Engineer: The target is a phage protein from Enterobacteriaceae, and the binder is an 85-residue minibinder.

Target sequence: MDNLADYVNAIKNGKNVICIEELWNRDDLAEVEISHMTWHHDSGVVISCICENELVQPLSDICPECCIKWGIVDAAGRDIRPREKTFRSKCQESYWLKMNR

Starting binder: MRRGEKSFSLFRLVRILRKNFPELRDPRLSREEKERKAEEIIERLLREGNYPEIRKIFGRLLSPNARVVFFLFDGDEVTIIKEEE

Modelled complex:
Amino acid sequence: MDNLADYVNAIKNGKNVICIEELWNRDDLAEVEISHMTWHHDSGVVISCICENELVQPLSDICPECCIKWGIVDAAGRDIRPREKTFRSKCQESYWLKMNR
Amino acid sequence: MRRGEKSFSLFRLVRILRKNFPELRDPRLSREEKERKAEEIIERLLREGNYPEIRKIFGRLLSPNARVVFFLFDGDEVTIIKEEE
Repeated sequence: MDNLADYVNAIKNGKNVICIEELWNRDDLAEVEISHMTWHHDSGVVISCICENELVQPLSDICPECCIKWGIVDAAGRDIRPREKTFRSKCQESYWLKMNR
Repeated sequence: MRRGEKSFSLFRLVRILRKNFPELRDPRLSREEKERKAEEIIERLLREGNYPEIRKIFGRLLSPNARVVFFLFDGDEVTIIKEEE
């Protein structure tokens, strides 16, 4: 069984991964920027990240609210857990990555 | 006439609604509390039949002739159900 966090760490460290898709959009009504990124890992696993961030971040916020969703697009026959993970801030994402090393 | 759908995150819903509902701008509210209040606001508008307010708020996400019928809340997503011409 593989841990999703290991693939996310590999992506953040640029190890054994390539980005195969990067799409950027804006939702002007919500005032957020949205990114859709897809990575291929050398194992054949394909992972996506959808990130939504405030266009204008308050100066008083140490860790602004956002929406980060990591998901498995193609598990390449591997048992990877969890199949998806959502974070409400980059601080929450960082803590999860630290606790799952 | 056919029905259509538009889906987006609760994060975006809260940010859209806070422009018209100052209770969602309270810095003491947690993310989860804001999401719950947003759902309550939508449920109230629908229950009261206040479709003009819904259209005013969400009109840019909809085609000019679409009518909002319902909102579906599912985890971290919301889906607007609409009738299109």

Where does the binder sit?

Analyst: On a patch of strands and loops that mixes acidic, hydrophobic and basic side chains. All structures and binding effects here are a prediction model's presumably reasonable guesses, not measurements. Each mutant is built from and compared with the reference, the best design so far.

Engineer: Is E53→Q/L72→A an improvement or a regression?

Analyst: Neither; it is predicted to perform on par, so the reference stays. Binder positions 53, in helix 3, and 72, in strand 2, make no lasting target contact before or after.

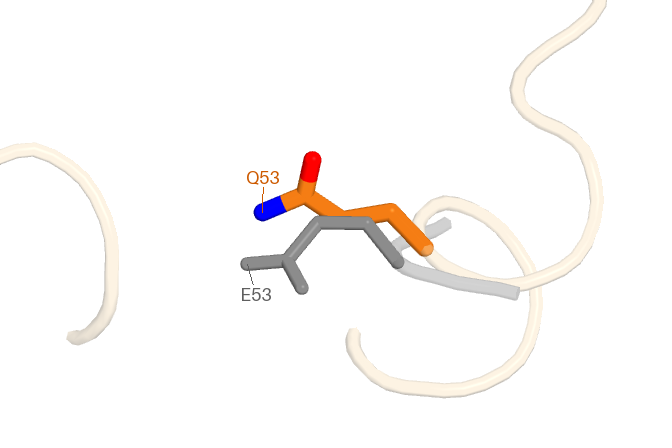
E53→Q, with the old side chain gray and the new one orange; target residues, otherwise blue, are too distant to appear. In every panel, a dashed line is a polar contact in that particular model; only those that persist from model to model count as bonds in the text.

Engineer: Would E32→L/E77→D make the binder better?

Analyst: Probably, yes: predicted binding improves, and this becomes the reference. Neither glutamate holds a steady contact, whereas L32 in helix 2 rests against target R88 and D77 in strand 3 forms a salt bridge with target K69. Binder D76 also gains contact with target T86. Either mutation could be responsible.

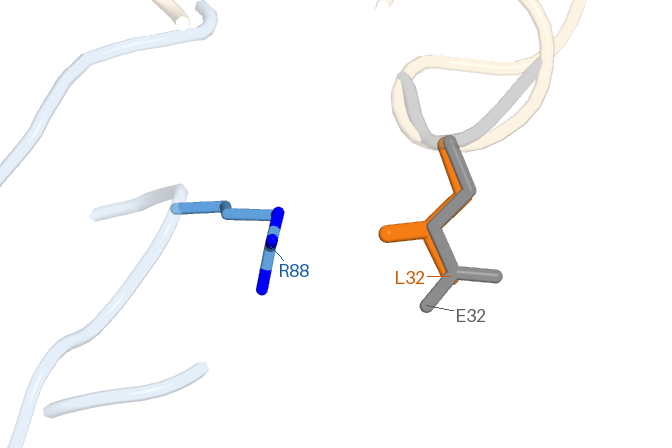
E32→L beside target R88.

Engineer: Tell me whether I16→M affects binding.

Analyst: It seems to: predicted binding weakens, so I16 stays. Both side chains reach from helix 1 to target L29 and A30, and binder R60 even gains contact with L29. The contacts don't explain the loss, though flexible methionine may cost more to hold in place.

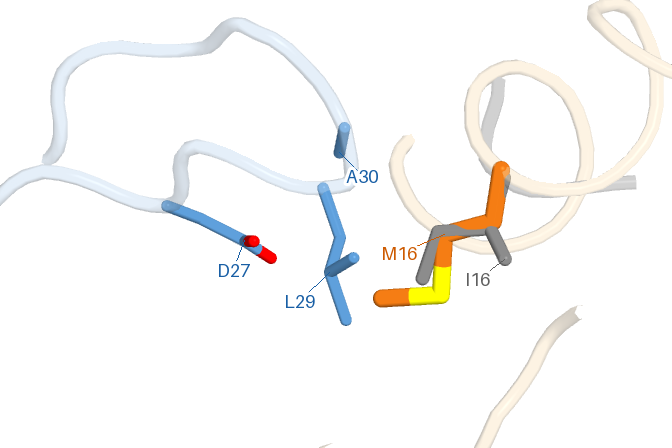
I16→M with target D27, L29 and A30.

Engineer: Would L32→I strengthen the grip?

Analyst: No, modelled binding stays roughly where it is, and L32 is kept. Both isomers lie against target R88, suggesting that either hydrophobic shape suits the arginine's long side chain.

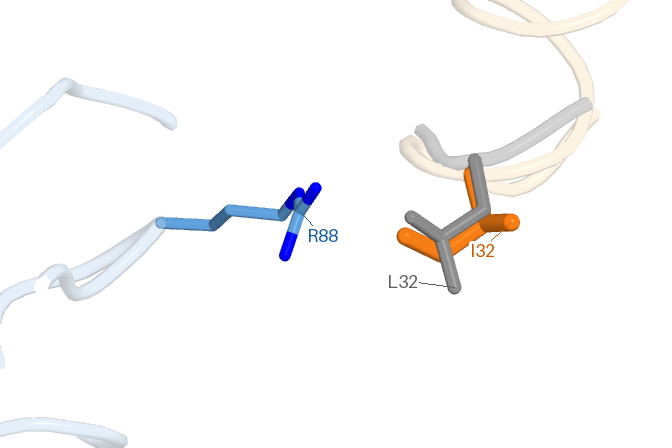
L32→I beside target R88.

Engineer: Does I16→V/K19→F cost us anything?

Analyst: Yes, much predicted binding is lost, and neither is kept. In helix 1, V16 still touches target L29 and A30, but F19 trades lysine's hydrogen bond to the L29 backbone for contact with target E31. Binder K34 loses its salt bridge to target E65, and binder L61 leaves L29. A phenyl ring cannot donate that hydrogen bond, though the smaller valine may also contribute.

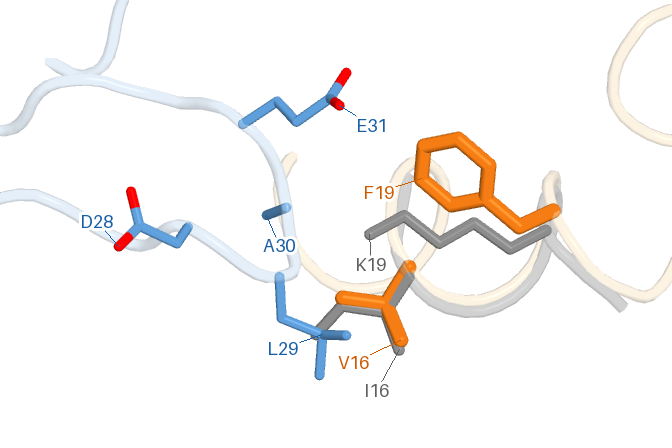
I16→V/K19→F with target D28, L29, A30 and E31.

Engineer: Does the binder do better with F11→W/D76→S?

Analyst: No, it is predicted to bind worse, so the reference stands. F11 in helix 1 nestles among target V32, E52, E65, C66 and C67. Tryptophan keeps those, adds N53 and E54, and hydrogen-bonds to E65. In a binder loop, S76 gives up aspartate's hydrogen bond to target T86 and salt bridge to R88. Binder R31, L32 and K34 also lose contacts, so the losses may outweigh what the larger ring adds.

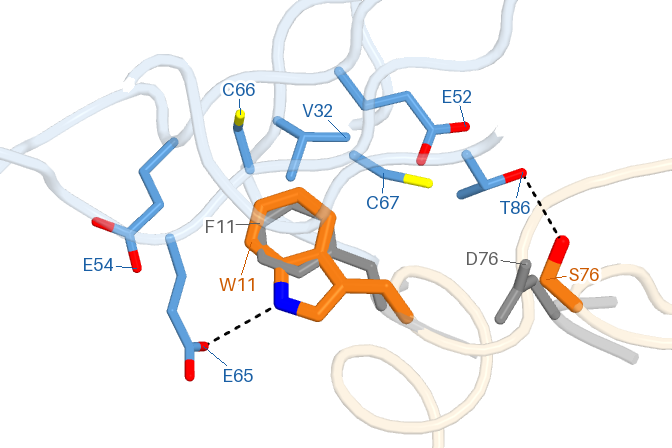
F11→W/D76→S with target V32, E52, E54, E65, C66, C67 and T86.

Engineer: Is I57→Y a step forward or back?

Analyst: A predicted step back, so I57 stays. Either residue in helix 3 only grazes target L29, but with tyrosine, binder K19 and L61 lose their hold on L29, and K34 its bridge to target E65. The bulkier ring perhaps shifts how the helices sit.

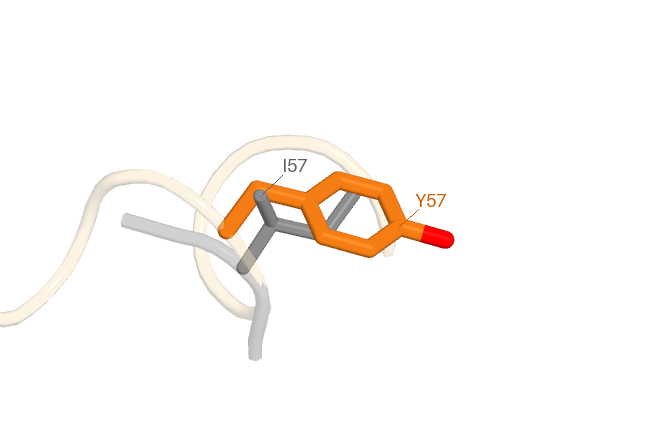
I57→Y, with no target residue near enough to draw.

Engineer: Would R31→L/F70→D make a better binder?

Analyst: Probably, yes; computed binding improves, and both carry forward. R31 in helix 2 hydrogen-bonds to the backbone of target C66 and R88, but puts its positive charge beside R88's. Leucine gives up those bonds while still touching target E65 and R88. Relief of repulsion is a plausible reason, although position 70 in strand 2, with no steady contact either way, could act indirectly.

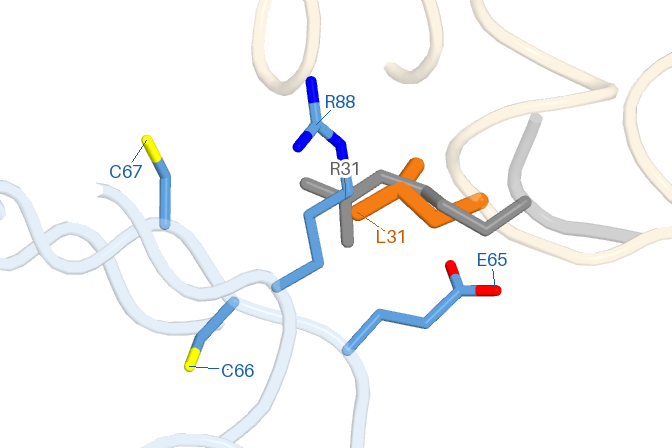
R31→L with target E65, C66, C67 and R88.

Engineer: Does F11→I/D77→E affect binding?

Analyst: It seems to: predicted binding weakens sharply, and both are dropped. The mutant cannot be placed reliably, so its contacts are unknown. Isoleucine may underfill the space around target V32, C66 and C67, or the longer glutamate may pair poorly with target K69.

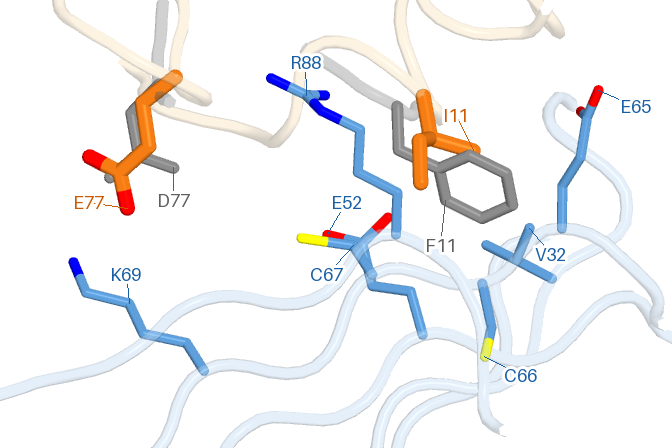
F11→I/D77→E with target V32, E52, E65, C66, C67, K69 and R88.

Engineer: Would E85→N tighten the binder's hold?

Analyst: No, expected binding is about the same, and the reference stays. This is the binder's last residue, and neither side chain engages the target steadily.

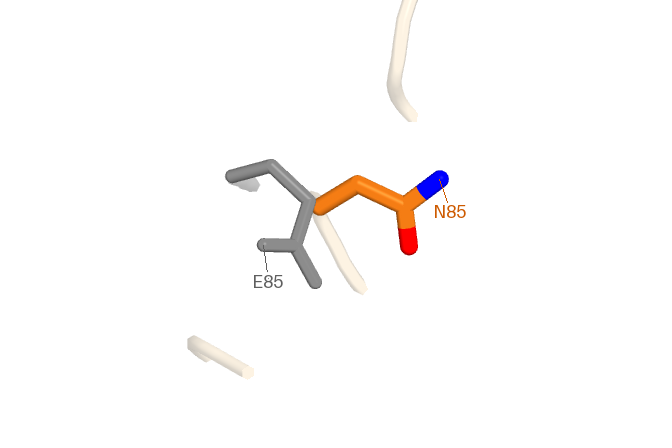
E85→N, with no target residue near enough to draw.

Engineer: Is there any cost to S9→K/I57→W?

Analyst: Yes, a large predicted one, so neither is kept. S9 in strand 1 hydrogen-bonds to target E52. Lysine merely leans on E52 and brings a like charge near target K69, while binder D77 loses its bridge to K69 and D76 its packing against target T86. Repulsion is plausible, but W57, which just brushes target L29, may share the blame, since tyrosine there is unfavorable alone.

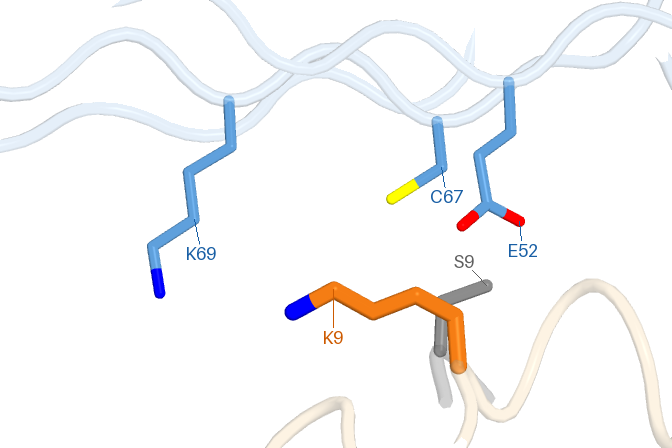
S9→K with target E52, C67 and K69.

Engineer: Is binding better with L31→M/R60→N?

Analyst: No, it is modelled as worse, and the reference holds. M31 keeps leucine's contacts with target E65 and R88. In helix 3, R60 lies against target L29, which the shorter asparagine hardly reaches, and binder D76 also loses its packing against target T86. Lost packing may explain it, but the mutations aren't separated.

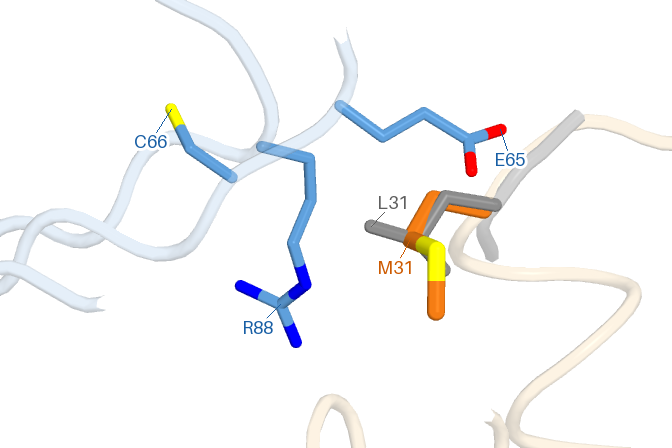
L31→M with target E65, C66 and R88.

Engineer: Is R15→K an improvement or a regression?

Analyst: A predicted improvement, and the new reference. Arginine in helix 1 hydrogen-bonds to the backbone of target A30 and E31 and forms salt bridges with E31 and E54. Lysine drops the backbone bonds and bridges E54 and E65, still touching A30 and V32. Binder R18 also gains a bridge to E54. The same charge in a slimmer group seems to allow better pairing across this acidic patch.

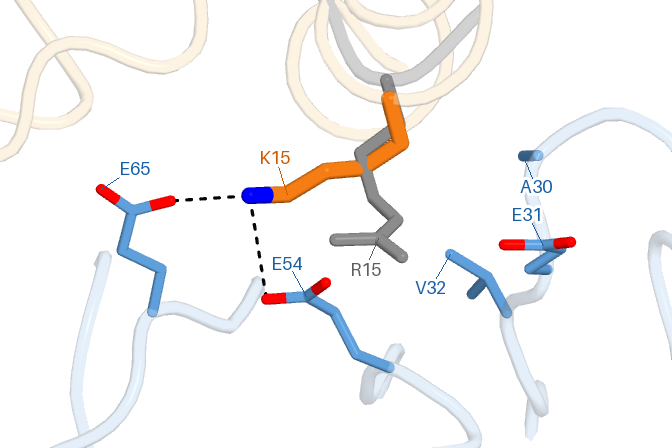
R15→K with target A30, E31, V32, E54 and E65.

Engineer: Would K19→E/L31→Y improve the binder?

Analyst: Probably not; its predicted binding looks far worse, so it is set aside. E19 loses the hydrogen bond to target L29's backbone and puts a negative charge near an acidic stretch. Y31 keeps target E65 and R88 and adds Q92, yet binder R12, K15 and E35 each lose some packing. Charge reversal, ring bulk or both could be responsible.

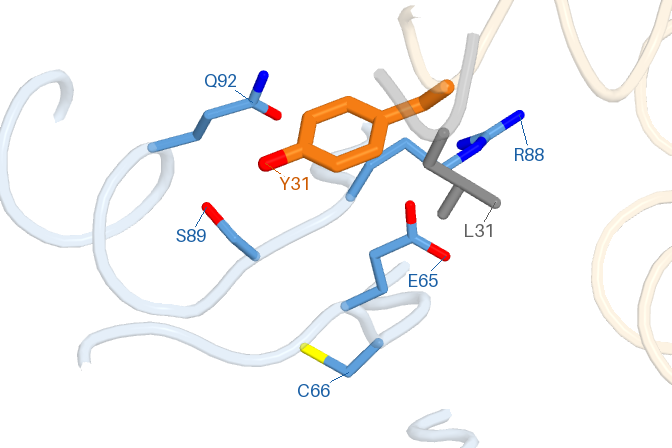
L31→Y with target E65, C66, R88, S89 and Q92.

Engineer: Tell me whether L31→R/L32→S changes binding.

Analyst: It seems to: computed binding falls steeply, so both leucines stay. R31 regains its backbone hydrogen bonds and bridges target E65, but again sits near positive R88, which the small S32 scarcely meets. Binder K15, K34 and E35 lose contacts, though K19 gains one with target E31. The added polar bonds apparently cannot offset repulsion and lost packing.

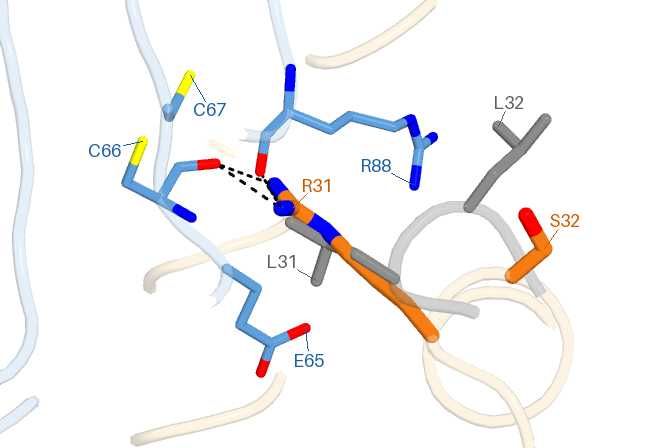
L31→R/L32→S with target E65, C66, C67 and R88.

Engineer: Would R12→E/K15→R strengthen the grip?

Analyst: No, it greatly weakens the predicted grip and is not kept. No reliable placement emerges. In the reference, R12 in helix 1 bridges target D27 and E52 and lies across A30, V32 and I34, so glutamate would face like charges. That is the likelier main cause, since earlier designs dock with R15, although undoing K15 probably costs something too.

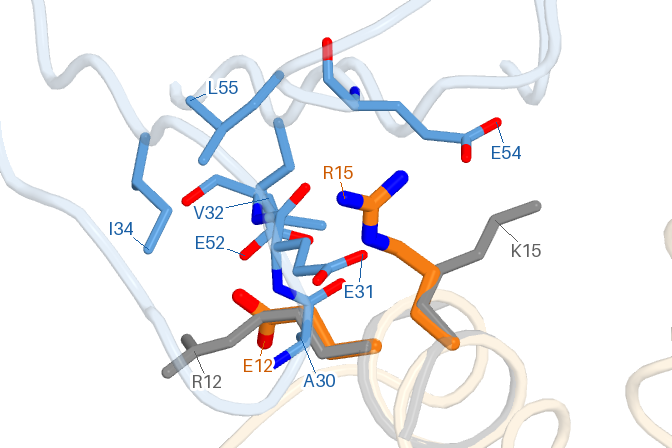
R12→E/K15→R laid onto the earlier design's pose, with target A30, E31, V32, I34, E52, E54 and L55.

Engineer: Which design comes out best overall?

Analyst: The one carrying R15→K/R31→L/E32→L/F70→D/E77→D. It is predicted to bind far better than the start, with a confidently modelled interface.

Final binder: MRRGEKSFSLFRLVKILRKNFPELRDPRLSLLEKERKAEEIIERLLREGNYPEIRKIFGRLLSPNARVVDFLFDGDDVTIIKEEE

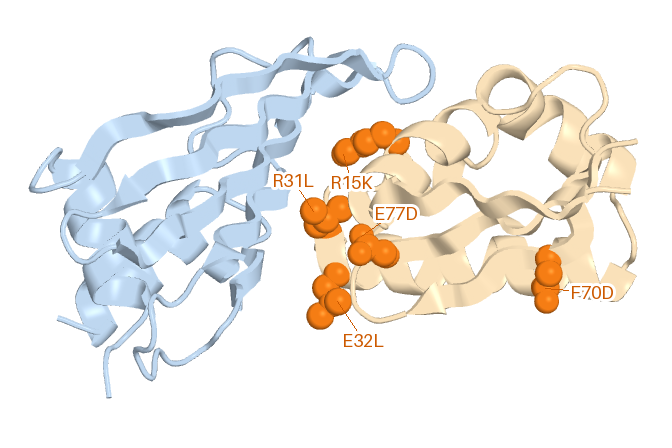
The final complex, with the target pale blue, the binder pale orange and side chains that differ from the start as orange spheres.

Engineer: What does this target want from a binder?

Analyst: The predictions favor a helix 1 that combines fitted hydrophobic residues with positive charges. Binder F11 sits against target V32, C66 and C67, and I16 against L29 and A30. Binder R12, K15 and R18 pair with the target's acids, while K19 and the small S9 in strand 1 supply hydrogen bonds.

Around target R88 and K69, they favor medium aliphatic side chains and acids: leucine at binder position 31, leucine or isoleucine at 32, and E35, D76 and D77. Binder K34 bridges target E65, and R60 and L61 cover target L29.

They disfavor methionine at 16 and a bulky ring at 57. Less certainly, because those mutations come in pairs, they argue against acids at 12 or 19, positive charges at 9 or 31, and resizing F11.